Mutational analysis of a nanobody designed against a DUF1540 protein

The target is a DUF1540 domain-containing protein from Eubacteriales.

Target sequence: MIKSNLNCIVSSCAYNNDGYCYASHIKINGYDAINSKDTNCETYVKGSFESLSSKSDEVITNSQNISCSAKNCTYNFYGGCNADHVLISTRDSKCDTFRIKN

Starting nanobody, numbered sequentially along the chain: EVQLLESGGGEVQPGGSLRLSCAASGFTSSNSVSSWYRQAPGKQREWVSTIYSDGYTDYAESVKGRFTISRDNAKNTLYLQMSSLRAEDTAVYYCAKWDIYYGPYGSISRSWGQGTLVTVKP

In silico complex, binder last:
């Protein structure tokens, strides 16, 4: 059983724990993006998960908690994300799942 | 399947140095991200450092300037060079590795090591 269809390997983010995101909502920038490198997670905050934890945060973020401005992405649906799986990766917290529309 | 084995832990005096190693064996991808975490007695596991697939490194503020992450891709080995050690660095240190597989059925695989104990004597 997977915990979420959203994975993030940006371990320096305070919302990150074990490859999952615990922010209540995330925002992906990249209005004019034409590839993944033009995107990034605006919700990123450098810090430790322990420093942000209220200890009630068992809720793991999934793709339904994403607001995405990347209008050129094939998975963008009214500013949300309908991809089956989302990966946020690299030092710049890029959306690696991004795929440009025709 | 990837197996990770940490080594290099031990006892050291305050101000001393240690180098931790994490050897990876088994199948691994060329697109991987590797990290060190640590867990002190009675505390949650905390992130220490990450090296990304392009070689960029990042550190928790508590270790920045004292710890250096590196890797040798030919040996599939991750390193953590620790210097200027303090009592608060006492913990079990774990390596973690994310392997990214691109393609029509792309996936991500995470592996953990068993941990190696670092004790900084008072």
């Amino acid at each position: 059983m997977i915990k979420s269809n959203l994975n993030c390997i940006v371990s320096s983010c305070a919302y990150n724990n074990d490859g999952y995101c615990y922010a209540s909502h995330i925002k992906i920038n990249g209005y004019d993006a034409i590839n993944s490198k033009d995107t990034n997670c605006e919700t990123y905050v450098k810090g430790s998960f322990e420093s942000l934890s209220s200890k009630s945060d068992e809720v793991i973020t999934n793709s339904q908690n994403i607001s995405c401005s990347a209008k050129n992405c094939t998975y963008n649906f009214y500013g949300g994300c309908n991809a089956d799986h989302v990966l946020i990766s690299t030092r710049d917290s890029k959306c690696d799942t991004f795929r440009i529309k025709n | 399947e990837v197996q990770l084995l940490e080594s290099g832990g031990g006892e050291v005096q305050p101000g001393g140095s240690l180098r931790l190693s994490c050897a990876a064996s088994g199948f691994t991808s060329s697109n991987s991200v590797s990290s060190w975490y640590r867990q002190a007695p009675g505390k949650q596991r905390e992130w220490v450092s990450t090296i990304y697939s392009d070689g960029y490194t990042d550190y928790a503020e508590s270790v920045k300037g004292r710890f250096t992450i590196s890797r040798d891709n030919a040996k599939n080995t991750l390193y953590l060079q620790m210097s200027s050690l303090r009592a608060e660095d006492t913990a079990v240190y774990y390596c973690a590795k994310w392997d990214i597989y691109y393609g029509p059925y792309g996936s991500i695989s995470r592996s953990w090591g068993q941990g190696t104990l670092v004790t900084v004597k008072p």

All structures and binding changes described here are computed predictions, not experimental observations.

Mutant 1 carries Y52→F, which removes a hydroxyl from CDR2. The parent, initially the starting nanobody, cannot be placed reliably on the target, so its contacts are unknown. Computed binding goes down. The mutant also lacks a reliable placement, and any role for the hydroxyl is conjecture.

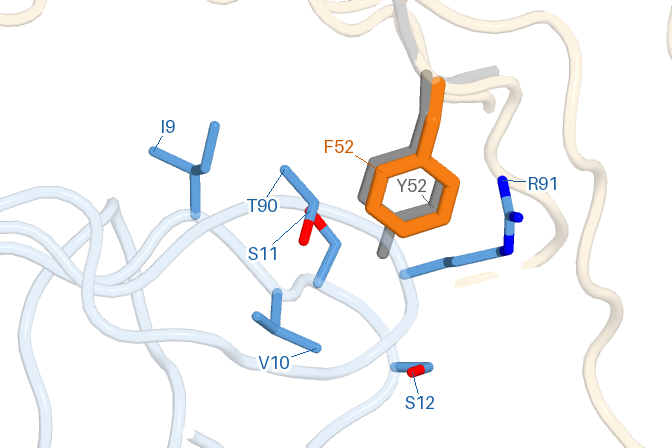
Y52→F, with the old side chain in gray, the new one in orange and target residues, including I9, T90 and R91, in blue. Each close-up shows one of several predicted models, with close polar atoms joined by dashes; the discussion ignores those that don't recur across predictions.

Mutant 2, R110→A, trims a long, positive CDR3 side chain with no assignable partner. Predicted binding is essentially unchanged, and the parent is kept. The binding mode stays unresolved, but the arginine appears dispensable.

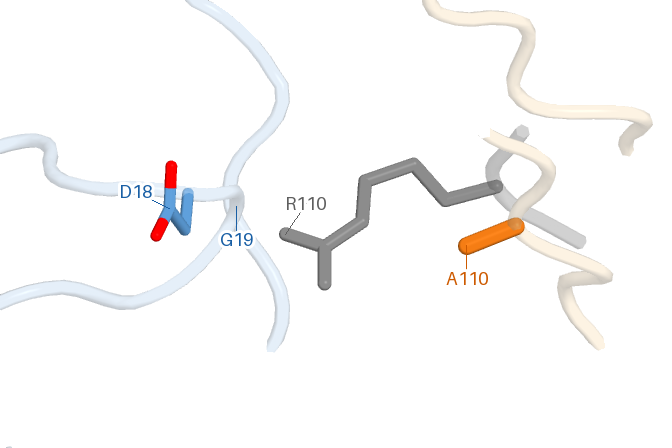
R110→A, shown with target D18 and G19.

Mutant 3 combines D54→E + D58→S + Y102→K, altering two CDR2 acids and a CDR3 aromatic residue, all with undefined contacts. The set is predicted to weaken binding. No dependable complex emerges to show which mutation is responsible.

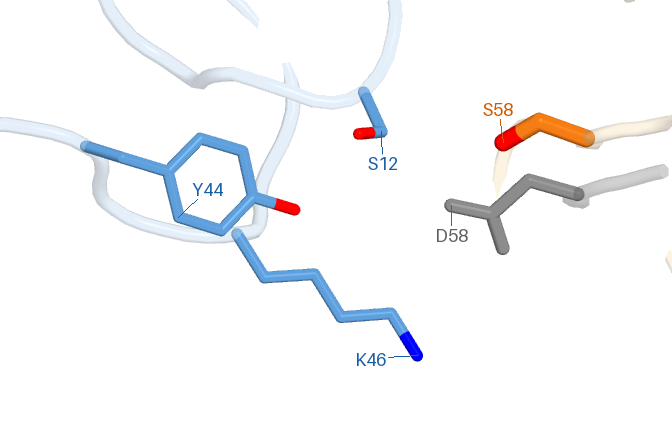
D58→S, shown with target S12, Y44 and K46.

Mutant 4 changes one of those acids alone, through D54→P. Computed binding goes down, and the placement remains uncertain. Losing the charge or constraining the CDR2 backbone could each contribute.

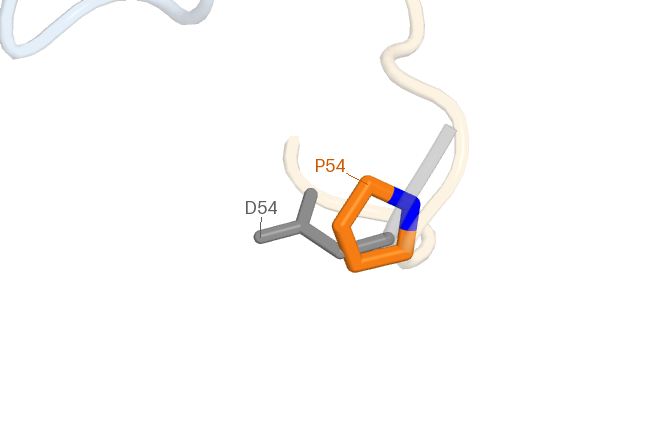
D54→P, with the parent superimposed on the mutant's pose and no target residue close enough to draw.

Mutant 5 introduces G106→P + I108→V + R110→A at CDR3 positions with no established partners. The modelled interface improves, and this mutant becomes the parent. The nanobody now adopts a defined pose, with P106 against target D96 and V108 against target N7 and L87, while A110 makes no persistent contact. Proline may stiffen the loop in a suitable shape, although this comparison cannot separate the three mutations.

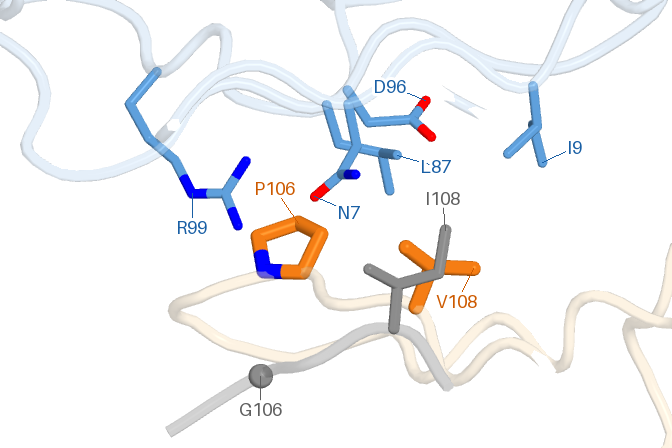
G106→P and I108→V, shown with target N7, I9, L87 and D96.

Mutant 6, P106→G + V108→L, replaces the residues resting on target D96 and on target N7 and L87, respectively. The pair is predicted to weaken binding. The defined pose is lost, perhaps because glycine loosens the loop or because the larger leucine fits poorly.

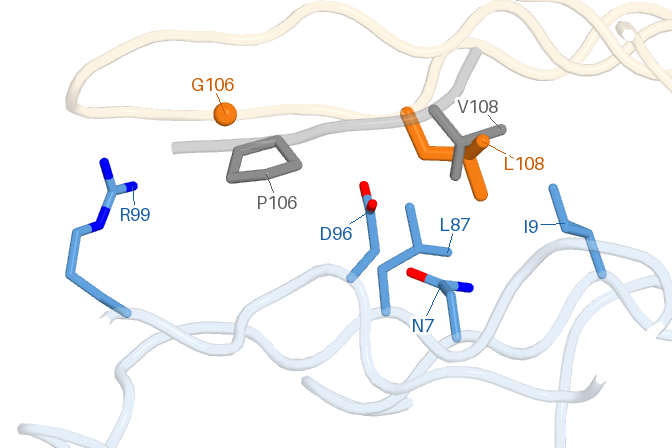
P106→G and V108→L, shown with target N7, I9, L87 and D96.

Mutant 7 spans all three CDRs with V33→Y + Y59→K + V108→D. In the parent, V33 lies against target I9, Y59 grazes target K46, and V108 meets target N7 and L87. Computed binding holds about level, and the parent stays. Y33 forms a hydrogen bond to target N7, whereas K59 and D108 have no stable partners. Because the nanobody sits differently, this does not show that the parent's pose tolerates these mutations.

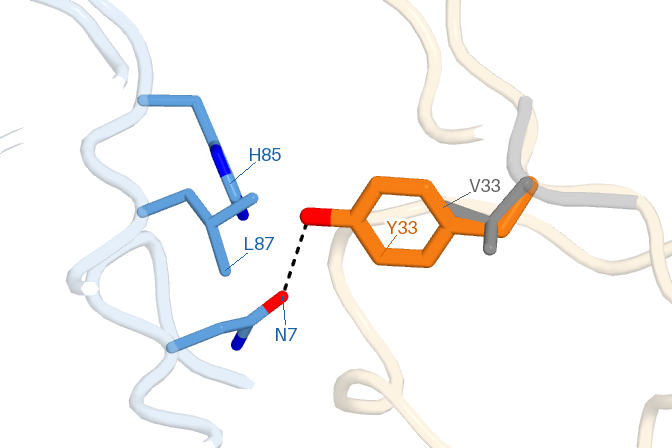
V33→Y with target N7, H85 and L87, the parent superimposed on the mutant's pose.

Mutant 8, P104→R + P106→G, removes two CDR3 prolines, the first brushing target R99 and the second lying on target D96. The modelled interface deteriorates, and no reliable pose remains. As in mutant 6, glycine at position 106 is a plausible cause, but it again has a companion mutation.

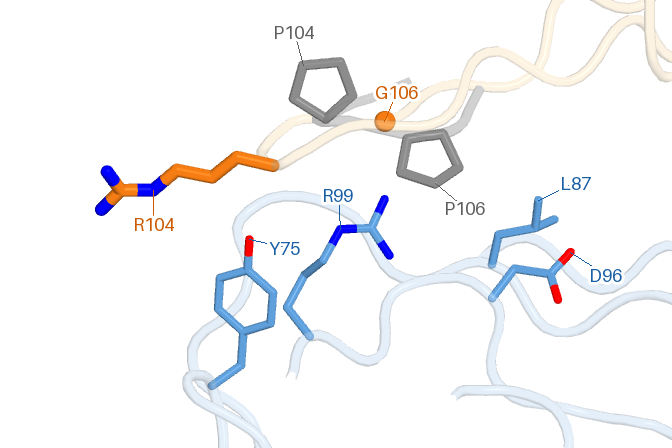
P104→R and P106→G, shown with target Y75, L87, D96 and R99.

Mutant 9, V108→I, restores the starting residue where valine contacts target N7 and L87. Predicted binding barely moves, and valine is retained. Isoleucine keeps both partners, while a hydrogen bond to target S11 passes from nanobody T50 to Y37. With this exchange neutral, and R110→A neutral earlier, proline 106 is the likeliest source of the gain in mutant 5.

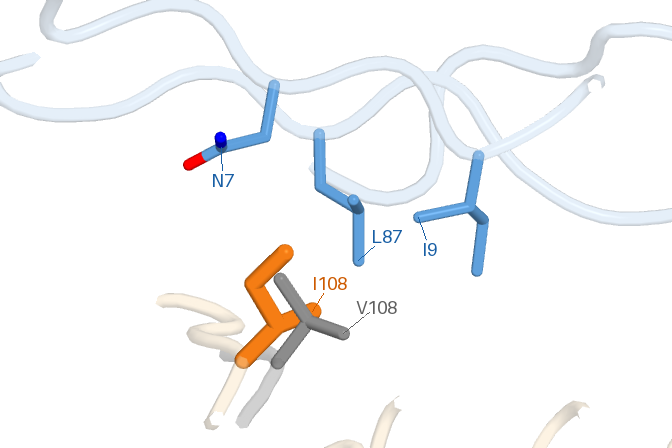
V108→I, shown with target N7, I9 and L87.

Mutant 10, Y52→R, replaces the CDR2 tyrosine that sits against target T90 and R91. Computed binding goes down sharply, and the nanobody can no longer be placed with confidence. The likely explanation is that arginine gives up the ring's packing and brings a positive charge close to target R91.

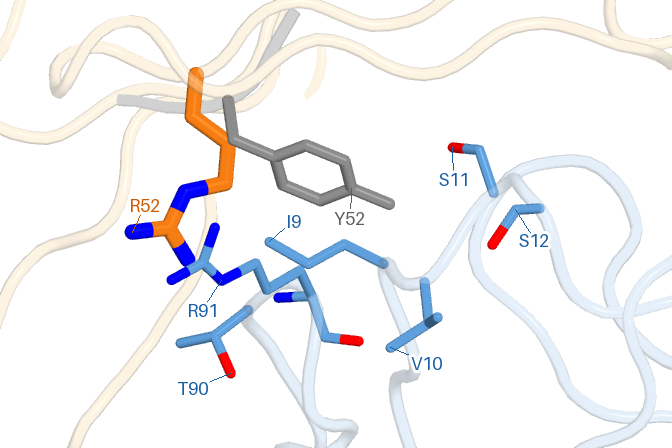
Y52→R, shown with target residues including I9, T90 and R91.

Mutant 11 carries I100→Q + Y102→R + G103→D in CDR3. I100 contacts target I9, Y102 lies against target D96 and hydrogen-bonds to it, and G103 has no consistent partner. The modelled interface deteriorates severely, leaving no credible pose. Loss of nonpolar and aromatic packing may be responsible, and offering arginine to the target's aspartate does not rescue this combination.

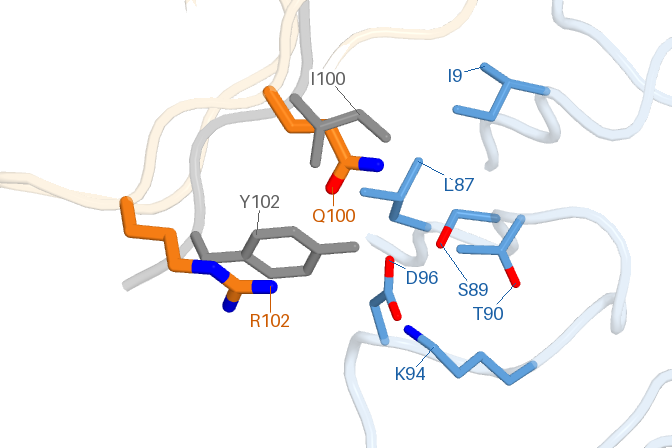
I100→Q and Y102→R with target I9, K94 and D96, the mutant superimposed on the parent's pose.

Mutant 12 is Y52→I + D58→Y + S107→G. In the parent, Y52 rests on target T90 and R91, D58 forms a salt bridge with target K46, and CDR3 residue S107 skims target L87. The combination is predicted to weaken binding greatly. Its contacts cannot be resolved, but removing both the ring at position 52 and the salt bridge probably deprives CDR2 of its hold.

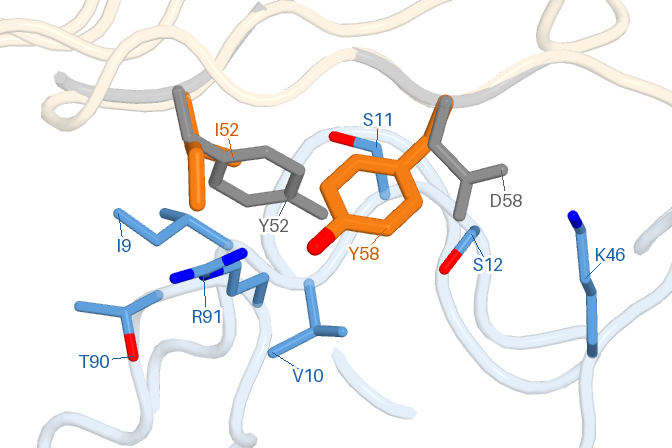
Y52→I and D58→Y with target K46, T90 and R91, the mutant superimposed on the parent's pose.

Mutant 13 comprises N31→D + P106→G + S109→T. Neither N31 in CDR1 nor S109 in CDR3 steadily engages the target, whereas P106 meets target D96. Computed binding goes down. The pose again becomes uncertain, consistent with a need for the proline, although the other mutations may contribute.

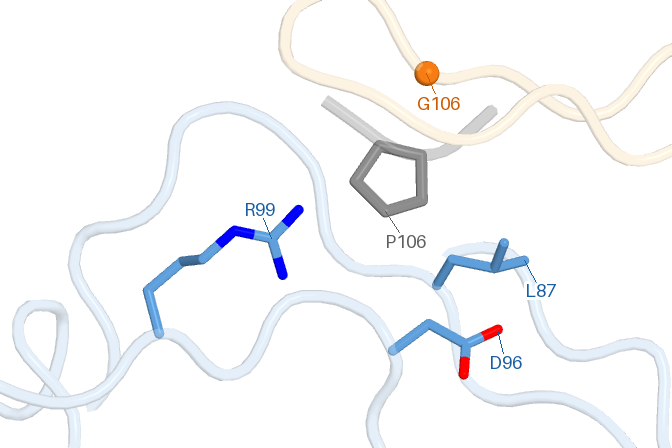
P106→G with target L87, D96 and R99, the mutant superimposed on the parent's pose.

Mutant 14 carries G103→D alone, at a CDR3 position without a lasting target contact. Computed binding goes up markedly, making this the new parent. D103 has no stable partner either, but the interface shifts. Y37 takes over from T50 in hydrogen bonding to target S11, Y59 gains a backbone hydrogen bond with target K46, P106 reaches target L87, and Y102 loses its hydrogen bond to target D96. The effect seems indirect, possibly through loop shape or charge. It also suggests that the loss in mutant 11 arose at position 100, 102 or both.

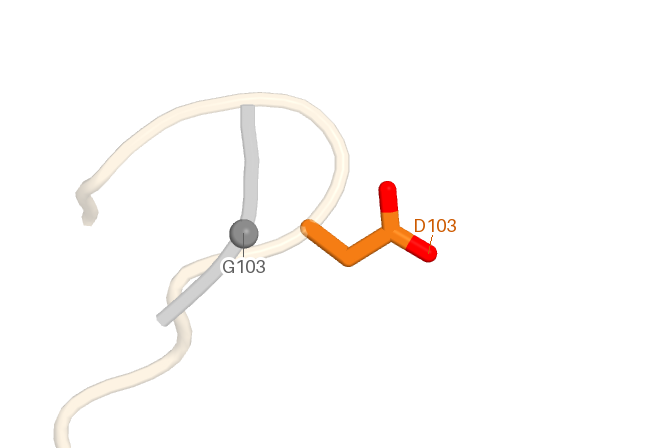
G103→D, with no target residue close enough to draw.

Mutant 15, D103→G + P106→A + S107→T, reverts that aspartate and changes both the proline on target L87 and D96 and the serine grazing target L87. The modelled interface deteriorates. A106 retains only target D96, and neither G103 nor T107 makes a steady contact. Y102 regains its hydrogen bond, but Y59 loses its bond with target K46 and V108 leaves target I9. Much of this reverses mutant 14, so the reversion may explain part of the decline.

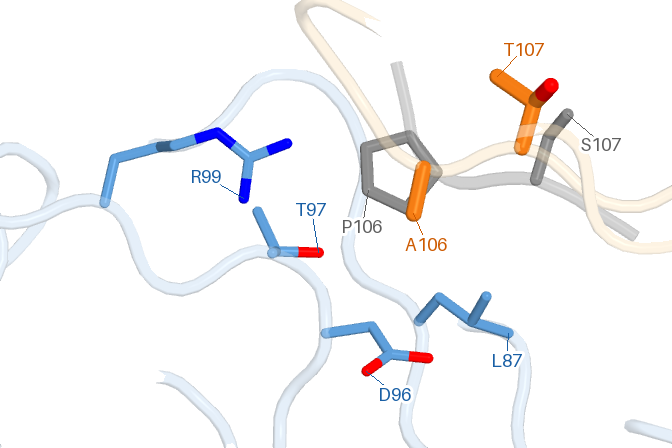
P106→A and S107→T, shown with target L87, D96, T97 and R99.

Mutant 16 is S34→T + S107→R. S34 in CDR1 has no regular target partner, and S107 only brushes target L87. The pair is predicted to strengthen binding and is carried forward. T34 still makes no steady contact and R107 meets target L87 just as lightly, so the contacts neither explain the gain nor assign it to one mutation.

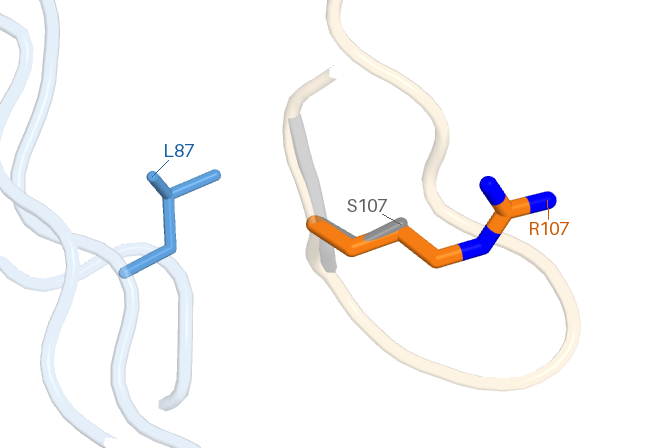
S107→R, shown with target L87.

Mutant 17, Y105→Q, replaces a CDR3 tyrosine that lies against target H85. Computed binding goes down. Glutamine makes only glancing contact with target D84 and H85, although P106 picks up target T97. A flexible amide probably cannot match the broad surface that a ring offers the histidine.

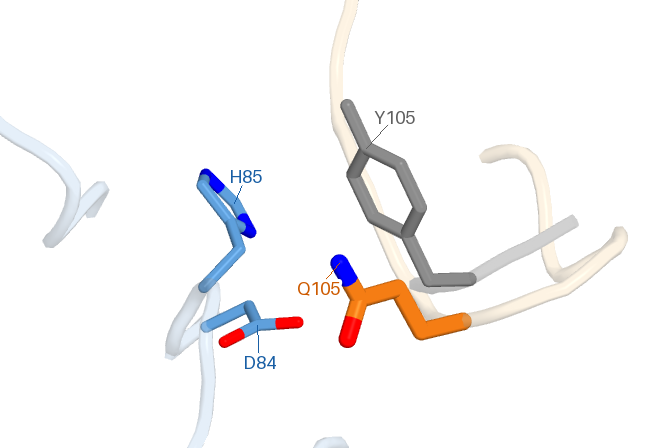
Y105→Q, shown with target D84 and H85.

Mutant 18, Y105→R + P106→G, changes the tyrosine on target H85 together with the proline on target L87 and D96. The modelled interface deteriorates drastically, and no trustworthy pose is found. Loss of ring packing and a looser loop may compound each other.

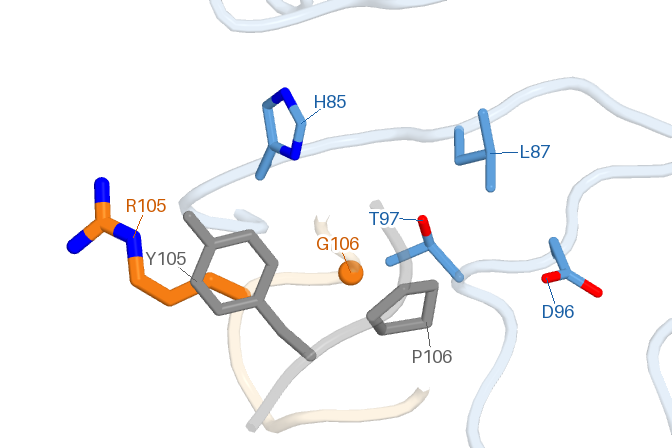
Y105→R and P106→G, shown with target H85, L87, D96 and T97.

The best design overall is mutant 16, which differs from the start by S34→T + G103→D + G106→P + S107→R + I108→V + R110→A. Its predicted binding is far stronger than that of the starting nanobody, and its interface is modelled with moderate confidence.

Final sequence: EVQLLESGGGEVQPGGSLRLSCAASGFTSSNSVTSWYRQAPGKQREWVSTIYSDGYTDYAESVKGRFTISRDNAKNTLYLQMSSLRAEDTAVYYCAKWDIYYDPYPRVSASWGQGTLVTVKP

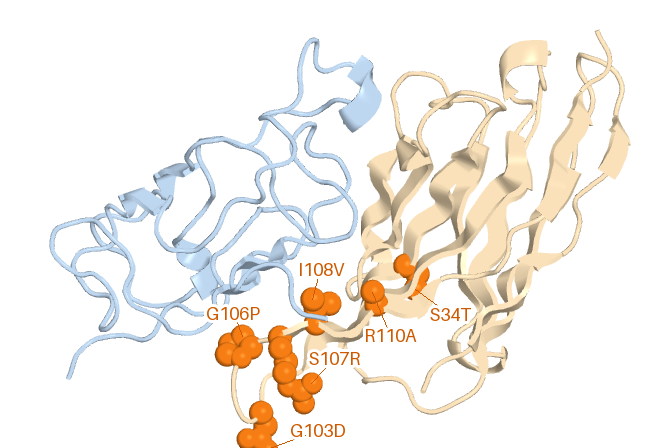
The final complex, with the target in pale blue, the nanobody in pale orange and side chains that differ from the start as orange spheres.

Against this target, the predictions favor a CDR3 that presents nonpolar and aromatic side chains: I100 to target I9, Y102 to target D96, Y105 to target H85, P106 to target L87 and D96, and valine or isoleucine at position 108 to target N7 and L87. They also favor aspartate at position 103 and the pair T34 and R107, despite little direct contact. In CDR2, the preferred arrangement sets Y52 against target T90 and R91, with D54 and D58 forming salt bridges to target R91 and K46, respectively.

Other modelled contacts, not probed individually, include V33 and W98 on target I9, Y56 on target R91, and Y59 with target K46. The framework adds Y37 and W47 at target S11 and a salt bridge from R45 to target D18, while E46 lies near the like-charged target E50, an untested possible liability. The predictions argue against arginine or phenylalanine at position 52, glutamine at 105 and a return to glycine at 103. On the evidence of combined mutations, they also disfavor glycine at 106, removal of the acid at 58, and polar or charged replacements at 100 and 102.